Q: The target is a C4-type zinc ribbon domain-containing protein from Deinococci.

Target sequence: MLQRLTEVQEFDLAVDGLEAERAQVPQELTDLAERVKSLEARTSRKDLEVAELRRKVEANEQELKAMSERRKSASDSALRAASAKEASQYQNQELQMAARAQELEEDTLPLMQALEDASAEADALHAELDGLLPTLGEMQQAEVERVAGLDARIVDTRKLRDALAVSVDAPLLKQYEQVRRSRKGLGVVQIVDNAKCGGCNVKLPLHVVQKVRSGAGITRCSNCGRILMTPPPAPAA

Starting minibinder sequence: MTEGEREAERERQIAEYEAQIAPLEVELAEIEAEMARTPPSDPERNARLRQRRKNVKIEIFRLELRIIMA

Modelled complex:
């Protein structure tokens, strides 16, 4: 009777242990994944900084090149001018472009240095990330395999449990399952220390203990609701 | 010196600067092609190539300024 239920509980506790083991992700994997995630974020931000600096430097380089072409055109036009006023207008255009070009130098050289510094930092971040990714991939694959192995054992253990549970009285099994869900997986327990519930350790009334010992019917702890049974007899001395 | 002689000297200076830029633009293209072929796992080579690229770009930039100011 209750012996079959204790065997079912042994399978249920084994499943509980496998599920607890399954839930324990190795700390080394969790730490590495977080480190990689943080490093990916830093790398992305630095890549964006490099791209913006490159855009600014290239725009200024293109502007300077276009200005030197326009300056040559303005110088040629000043030589061909039909009047002193026209020649002066072209020469003034030359001076304005030379002033702008000097401003571009002052603006662009610091950007070229900043671009080099940011590019070096981006390369270092990418190198660090590339060094970690294979190890993370190996740990992630090992985790997939670990979980798959535990899931297979859980399925097999549940099959054995369910086969045995067919031989348990259906109302009794239902009571056991309800109790174990809220009682740390223990739906049936022995009386311990001559008069205590083996699950919650509360002292049982004498009439409850006597009823369990008589073997007549099903008796539950009045405090936690667990199904009570007597311990097996001590081995002969 | 006559006005024509001064303009001829400016044209010679500009042509000299342009002649210096041409091989630097070739070198820049070669550096960028080599960087495109360099794997990220070789950071020392990448750092050397970036430094060379920066130096070449600065030289070109300064020569363009000399052309404008000539």
């Amino acid at each position: 009777m209750l012996q079959r239920l204790t065997e079912v509980q042994e399978f249920d506790l084994a499943v509980d242990g496998l599920e607890a083991e399954r839930a324990q992700v190795p700390q080394e994997l969790t730490d590495l994944a977080e480190r990689v995630k943080s490093l990916e974020a830093r790398t992305s931000r630095k890549d964006l900084e490099v791209a913006e600096l490159r855009r600014k430097v290239e725009a200024n380089e293109q502007e300077l090149k276009a200005m030197s072409e326009r300056r040559k055109s303005a110088s040629d036009s000043a030589l061909r001018a039909a009047s002193a006023k026209e020649a002066s207008q072209y020469q003034n255009q030359e001076l304005q472009m030379a002033a702008r070009a000097q401003e571009l130098e002052e603006d662009t050289l610091p950007l070229m240095q900043a671009l080099e510094d940011a590019s070096a930092e981006a390369d270092a971040l990418h190198a660090e990330l590339d060094g970690l990714l294979p190890t993370l991939g190996e740990m992630q694959q090992a985790e997939v395999e670990r979980v798959a192995g535990l899931d297979a054992r859980i399925v097999d253990t549940r099959k054995l449990r369910d086969a045995l549970a067919v031989s348990v009285d259906a109302p009794l099994l239902k009571q056991y399952e309800q109790v174990r869900r809220s009682r740390k997986g223990l739906g049936v327990v022995q009386i311990v220390d001559n008069a205590k519930c083996g699950g919650c350790n509360v002292k049982l009334p004498l009439h409850v203990v006597q009823k369990v010992r008589s073997g007549a019917g099903i008796t539950r702890c009045s405090n936690c609701g667990r199904i009570l049974m007597t311990p097996p007899p001590a081995p002969a001395a | 010196m006559t006005e024509g002689e001064r303009e001829a000297e400016r044209e010679r200076q500009i042509a000299e600067y342009e002649a210096q830029i041409a091989p630097l633009e070739v070198e820049l293209a070669e550096i960028e092609a080599e960087m495109a072929r360099t794997p990220p796992s070789d950071p020392e080579r990448n750092a050397r190539l970036r430094q060379r690229r920066k130096n070449v770009k600065i030289e070109i930039f300064r020569l363009e300024l000399r052309i404008i100011m000539a």

A: All structures here are modelled, and the effects on binding are predicted from them rather than measured.

Q: What does Arg10Lys do in the binder's first helix?

A: It is predicted to leave binding about the same. Arg10 forms a salt bridge with the target's Glu94 while lying near the target's like-charged Arg71. Lysine keeps that unfavorable neighbor and loses the bridge, which suggests the bridge matters little. The starting design remains the parent sequence, on which each mutant is built until one improves on it.

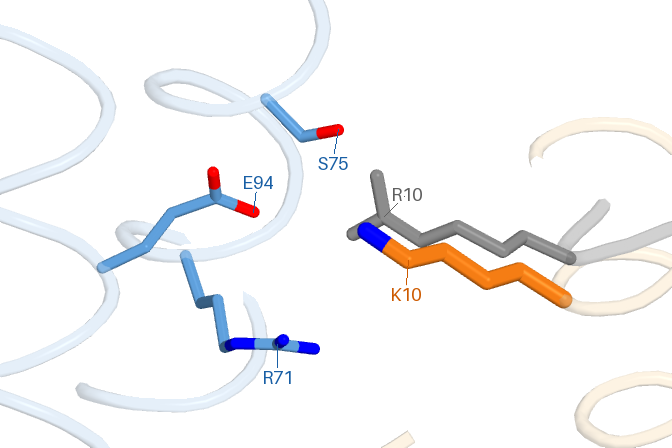
Arg10Lys, with the old side chain in gray, the new one in orange, and target residues Arg71, Ser75 and Glu94 in blue. In every panel, a dashed line is a polar contact in that particular model; the text goes by what most predictions agree on, which may be fewer bonds.

Q: What about Lys54Glu, in the binder's second helix?

A: This substitution is predicted to diminish binding sharply. Lys54 hydrogen-bonds to the target's Gln113 and rests against its Glu116, whereas the mutant cannot be placed reliably on the target. A negative charge beside that glutamate probably causes repulsion.

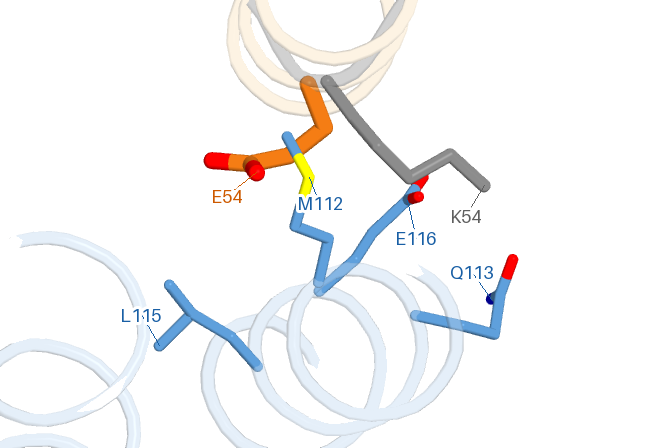
Lys54Glu beside target residues Met112, Gln113, Leu115 and Glu116.

Q: How does Ile68Trp fare, near the end of that helix?

A: It is predicted to diminish binding. Ile68 nestles among the target's Leu64, Met67, Ser68, Ala98 and Ala101, with a backbone hydrogen bond to its Arg71. With tryptophan, no dependable bound arrangement emerges, perhaps because the ring is too bulky for this site.

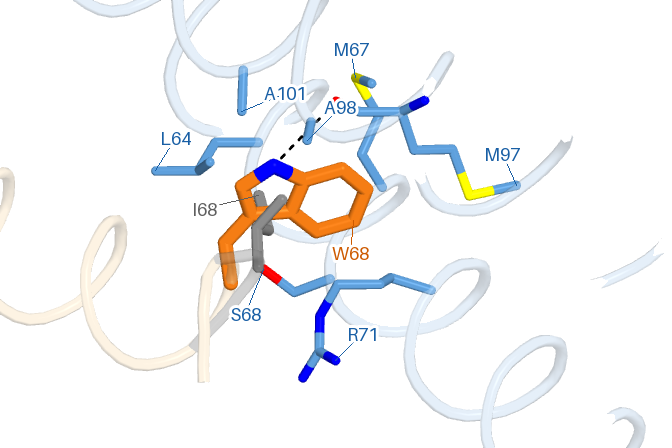
Ile68Trp among target residues including Leu64, Met67, Ser68 and Ala101.

Q: And Glu7Met, early in the binder's first helix?

A: Predicted binding is essentially unchanged. Both side chains lean on the target's Leu79, so the more hydrophobic methionine finds no new partner. The parent sequence keeps its glutamate.

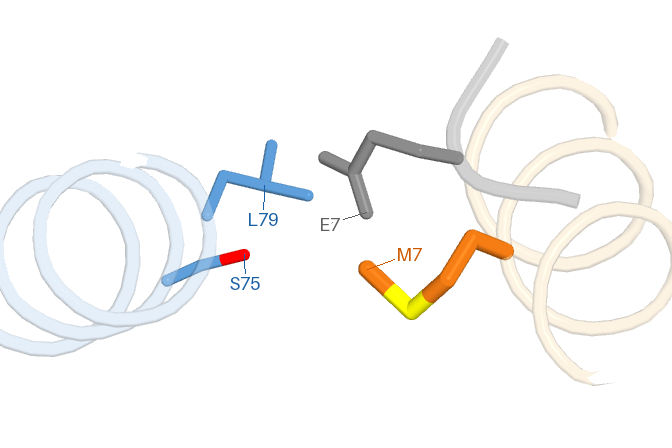
Glu7Met with target residues Ser75 and Leu79.

Q: What happens with Lys57Tyr, in the second helix?

A: It is predicted to diminish binding greatly. Lys57 makes a salt bridge with the target's Glu61, and the tyrosine mutant has no convincing placement. That bridge also disappears in the Arg10Lys mutant without harm, so its loss alone does not explain the result.

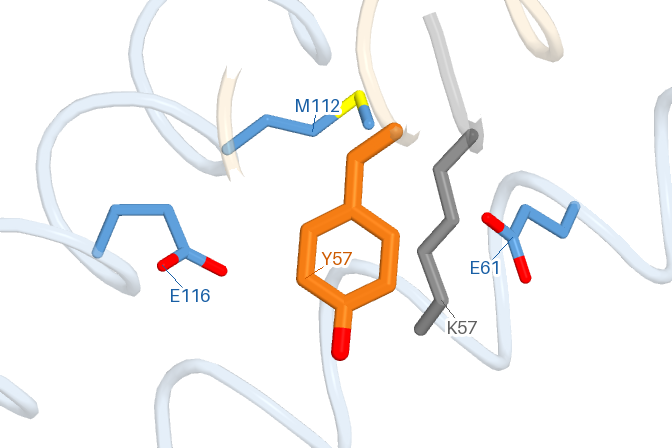
Lys57Tyr near target residues Glu61, Met112 and Glu116.

Q: What does Pro40Tyr do, in the loop between the binder's helices?

A: It is predicted to boost binding. Proline makes no lasting contact with the target, while tyrosine lies against the target's Asp123, His126 and Ala127. The larger aromatic side chain seems to extend the interface onto a helical surface that proline cannot reach. This mutant becomes the parent sequence.

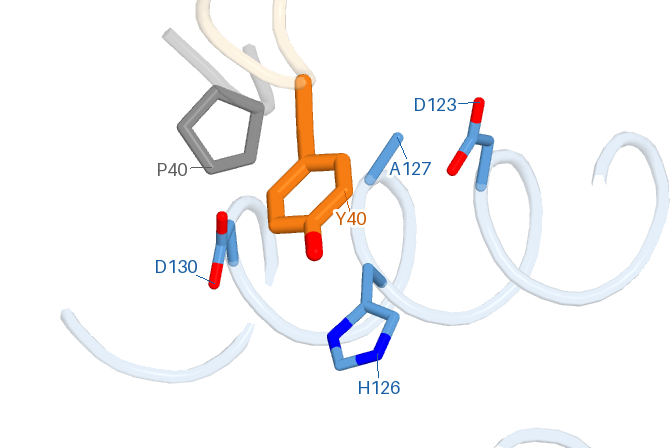
Pro40Tyr with target residues Asp123, His126, Ala127 and Asp130.

Q: What about Ile58Met together with Ile68Thr, both in the second helix?

A: The pair is predicted to diminish binding severely. In the parent sequence, Ile58 touches the target's Leu109, and Ile68 fills a largely hydrophobic site including the target's Leu64, Met67 and Met97. The mutant cannot be positioned with confidence. Flexible methionine and smaller, polar threonine could each loosen the fit, but their effects cannot be separated here.

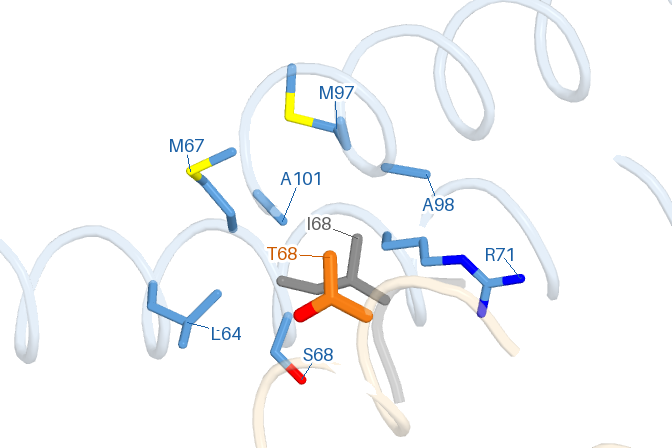
Ile68Thr among target residues including Leu64, Met67, Met97 and Ala101.

Q: How does Glu18Tyr fare in the first helix?

A: It makes little difference to predicted binding. Glu18 forms a salt bridge with the target's Lys72. Tyrosine still touches that lysine and hydrogen-bonds to the target's Ser68, while the binder's Glu64 loses its own bond to that serine. The exchanges appear to cancel, and the substitution is not kept.

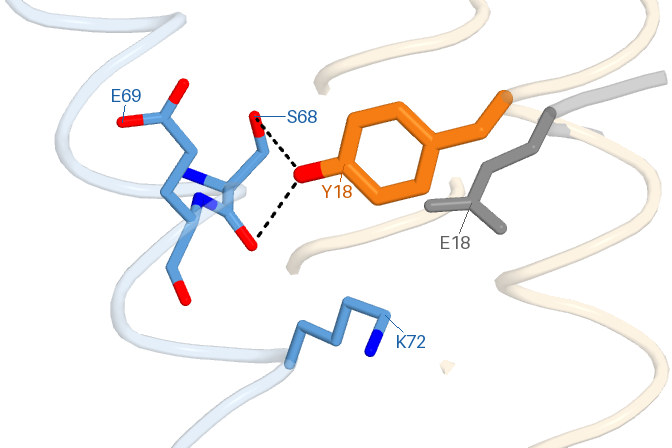
Glu18Tyr beside target residues Ser68, Glu69 and Lys72.

Q: And Leu65Val, in the second helix?

A: Valine is predicted to boost binding. Leu65 contacts the target's Ala101 and Glu105; valine keeps both and adds the target's Leu64. Nearby, the binder's Ile58 gains contact with the target's Met112, and the binder's Arg62 with the target's Leu109, although some contacts elsewhere lapse. A shorter side chain may let the helix settle more snugly. Val65 joins Tyr40 in the parent sequence.

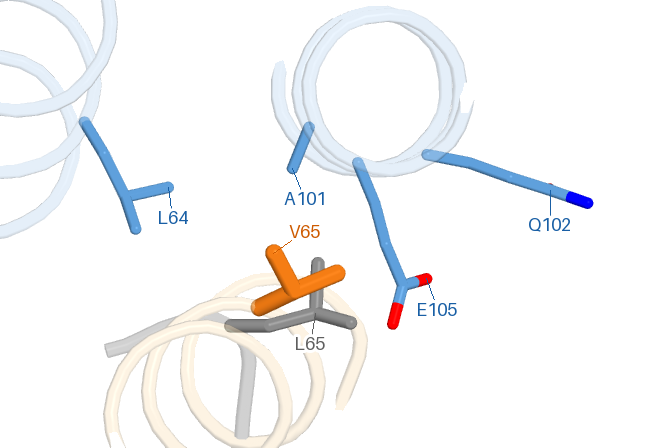
Leu65Val with target residues Leu64, Ala101, Gln102 and Glu105.

Q: What comes of combining Ala47Gln and Phe61Val in that helix?

A: Together they are predicted to diminish binding sharply. Ala47 only grazes the target's Glu116, but Phe61 sits at the heart of the interface, against the target's Glu61, Leu64, Leu104, Glu105, Thr108 and Met112. The mutant yields no trustworthy complex. Valine may be too small to fill that space, though the glutamine could also contribute.

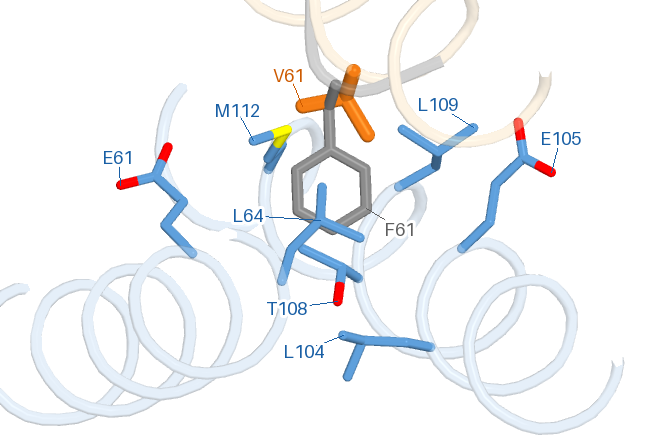
Phe61Val, with the mutant laid onto the earlier design's pose, among target residues including Leu64, Leu104, Thr108 and Met112.

Q: What does Arg62Pro do, one position along?

A: It is predicted to diminish binding. Arg62 forms a salt bridge with the target's Glu105 and lies against its Leu109. Proline touches both but cannot pair with the charge. It also lacks the backbone amide hydrogen used in helical hydrogen bonding, so it may strain the binder's helix.

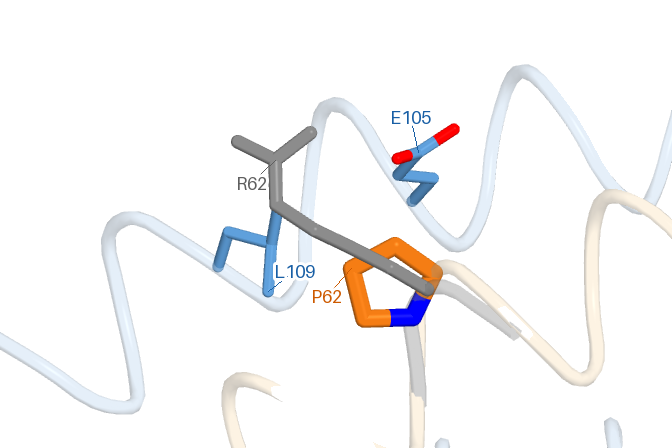
Arg62Pro beside target residues Glu105 and Leu109.

Q: How about Ile58Pro with Val65Leu, in the same helix?

A: This combination is predicted to diminish binding. Ile58 contacts the target's Leu109 and Met112, and proline retains only the methionine. Leucine keeps valine's partners, but the binder's Lys54 loses its hydrogen bond to the target's Gln113. Both substitutions may cost something, since proline tends to distort helices and leucine reverses an earlier gain.

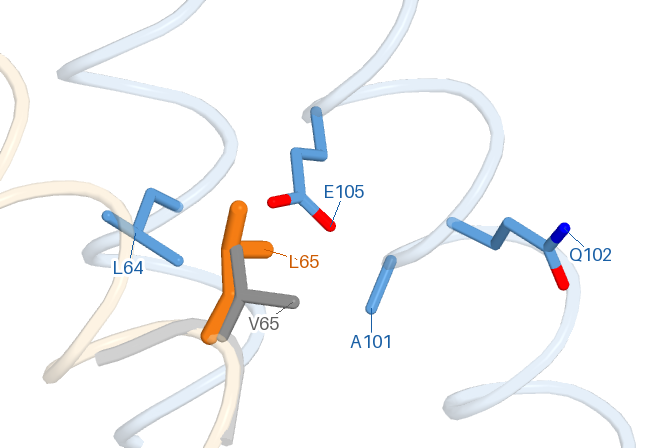
Val65Leu with target residues Leu64, Ala101, Gln102 and Glu105.

Q: And Lys57Phe with Ile68Thr, also in the second helix?

A: Binding is predicted to stay roughly level, so neither is kept. Lys57 now only brushes the target's Glu61 and Met112, whereas phenylalanine presses against both and against the target's Val57. Threonine stays in isoleucine's site but loses the target's Leu64 and Met97. A gain at one position may offset a loss at the other. The contacts do not explain why phenylalanine is tolerated here when tyrosine, in an earlier parent sequence, is not.

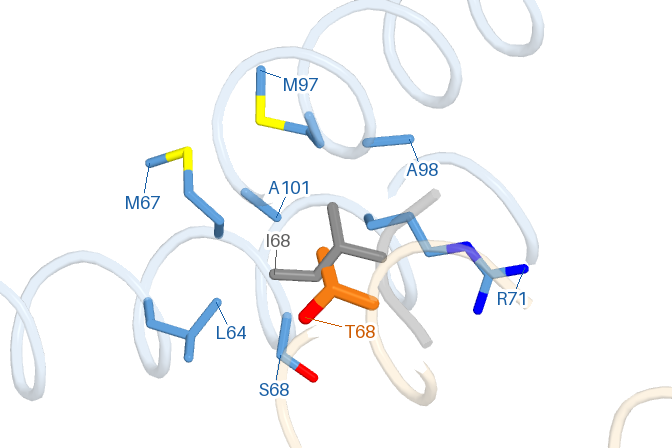
Ile68Thr among target residues including Met67, Ser68, Arg71 and Ala101.

Q: What is the effect of Val65Arg in that helix?

A: Arginine is predicted to diminish binding. It gains a salt bridge with the target's Glu105 and touches its Gln102, but gives up valine's contact with the target's Leu64. The contacts that the binder's Ile58 and Arg62 gained with valine also vanish. As with leucine, a longer side chain seems to hinder close seating, even with a complementary charge.

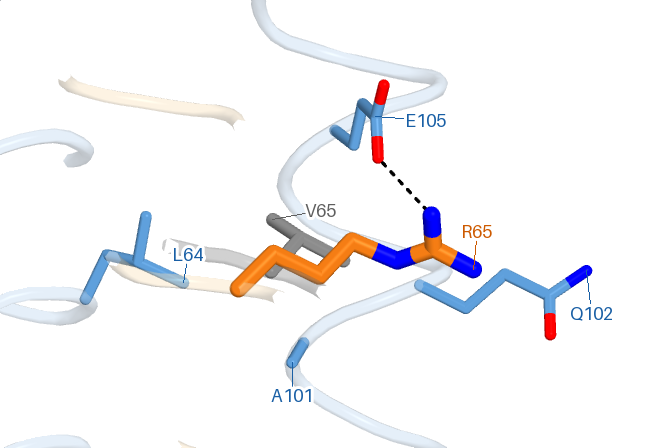
Val65Arg with target residues Leu64, Ala101, Gln102 and Glu105.

Q: What about Glu64Lys, next door on the binder?

A: Predicted binding hardly moves. Either side chain rests on the target's Leu64, presumably through its hydrocarbon portion, so the sign of the charge seems unimportant. Glutamate stays in the parent sequence.

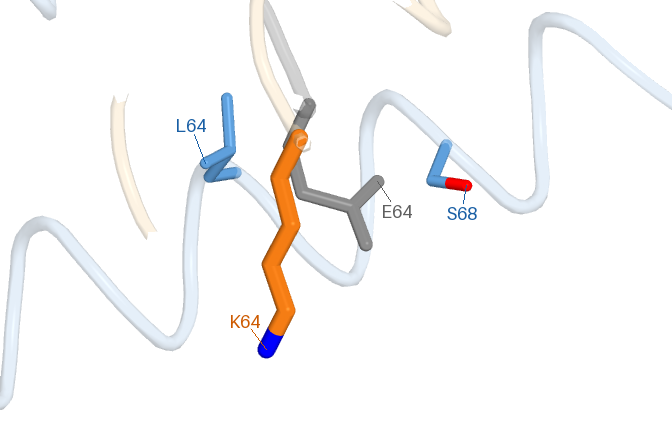
Glu64Lys beside target residues Leu64 and Ser68.

Q: How does Phe61Tyr fare in the second helix?

A: It is predicted to diminish binding greatly. Tyrosine keeps the target's Thr108 and Met112 and picks up its Leu109, but loses phenylalanine's contacts with target residues Glu61, Leu64, Leu104 and Glu105. The binder's Lys54 also loses its hydrogen bond. Burying a hydroxyl without a partner is costly, which may force the ring to shift in this largely nonpolar site.

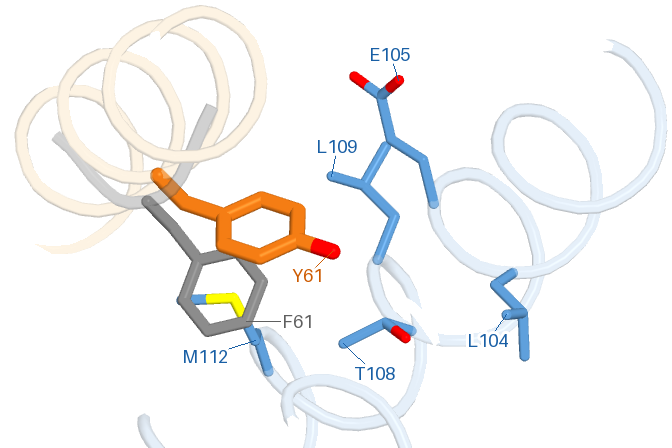
Phe61Tyr, with the old binder laid onto the new pose, near target residues Leu104, Glu105, Thr108, Leu109 and Met112.

Q: What happens with Lys57Met and Phe61Leu, a helical turn apart?

A: The pair is predicted to boost binding. Methionine settles against the target's Met112, which lysine only skims. Leucine covers less of the target than phenylalanine, contacting its Glu105, Thr108, Leu109 and Met112. Elsewhere, the binder's Glu32 gains a salt bridge with the target's Arg54. The two nonpolar side chains may fit well together around the target's methionine, but neither can be credited alone. Both enter the parent sequence.

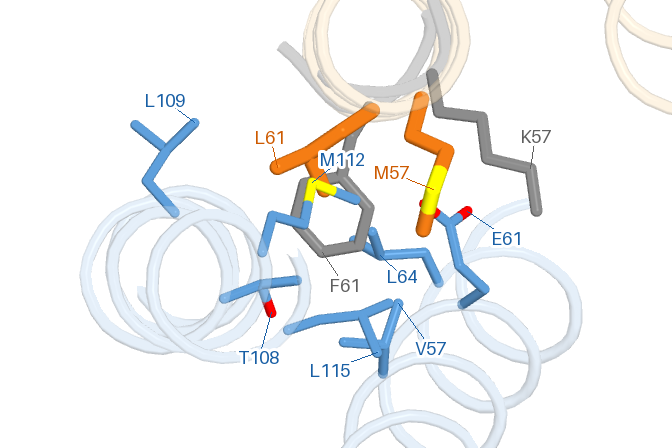
Phe61Leu and Lys57Met with target residues including Glu61, Thr108, Leu109 and Met112.

Q: And Ala70Leu, at the binder's C-terminus?

A: No appreciable change in binding is predicted. Both residues hydrogen-bond through the backbone to the target's Arg71, an interaction that needs no particular side chain. Alanine is retained.

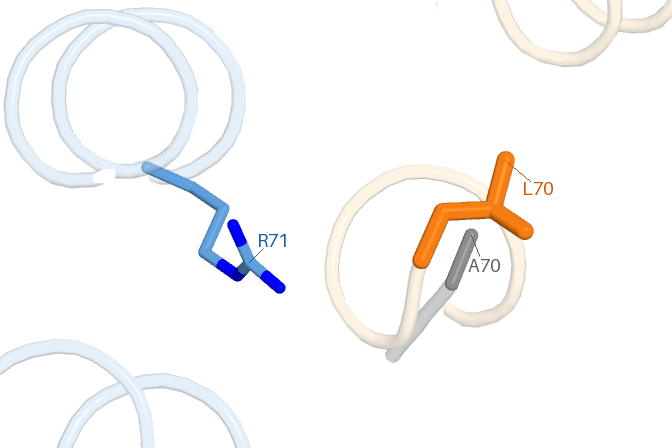
Ala70Leu beside target residue Arg71.

Q: Which design comes out best overall?

A: The one carrying Pro40Tyr, Lys57Met, Phe61Leu and Leu65Val. It is predicted to bind far better than the starting design, and its interface is modelled with confidence.

Its sequence: MTEGEREAERERQIAEYEAQIAPLEVELAEIEAEMARTPYSDPERNARLRQRRKNVMIEILRLEVRIIMA

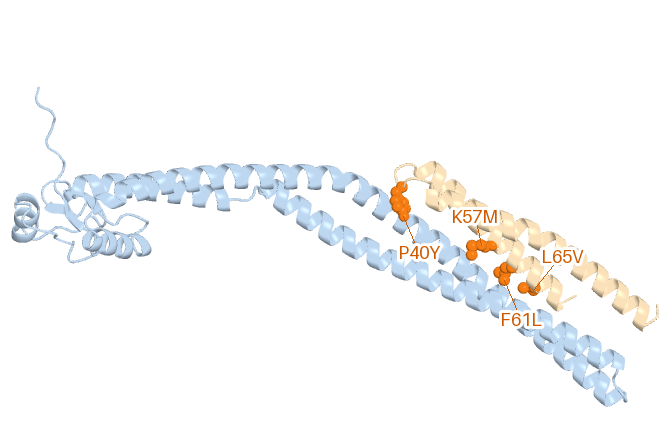
The whole final complex, with the target in pale blue, the binder in pale orange, and side chains that differ from the start as orange spheres.

Q: What does this target want from a binder?

A: The predictions favor a well-fitted nonpolar stripe along the binder's second helix. Met57, Ile58 and Leu61 of the binder cover the patch around the target's Leu109 and Met112, with the methionine and leucine supported only as a pair. Binder position 65 does best with compact valine, and position 68 suits isoleucine, which fills the site by the target's Leu64, Met67 and Ala101. In the binder's loop, tyrosine at position 40 extends the interface to the target's His126.

Alongside the stripe, the predictions favor positive side chains facing acidic ones: the binder's Lys54 by the target's Glu116, and the binder's Arg62 by the target's Glu105. The binder's Arg50 likewise pairs with the target's Glu116 and Asp123, though no mutant tests it. The substitutions at binder positions 7, 10, 18, 64 and 70 matter little.

On the binder, the predictions argue against a negative charge at 54, tyrosine at 57 or 61, longer side chains at 65, tryptophan at 68, and proline within the second helix.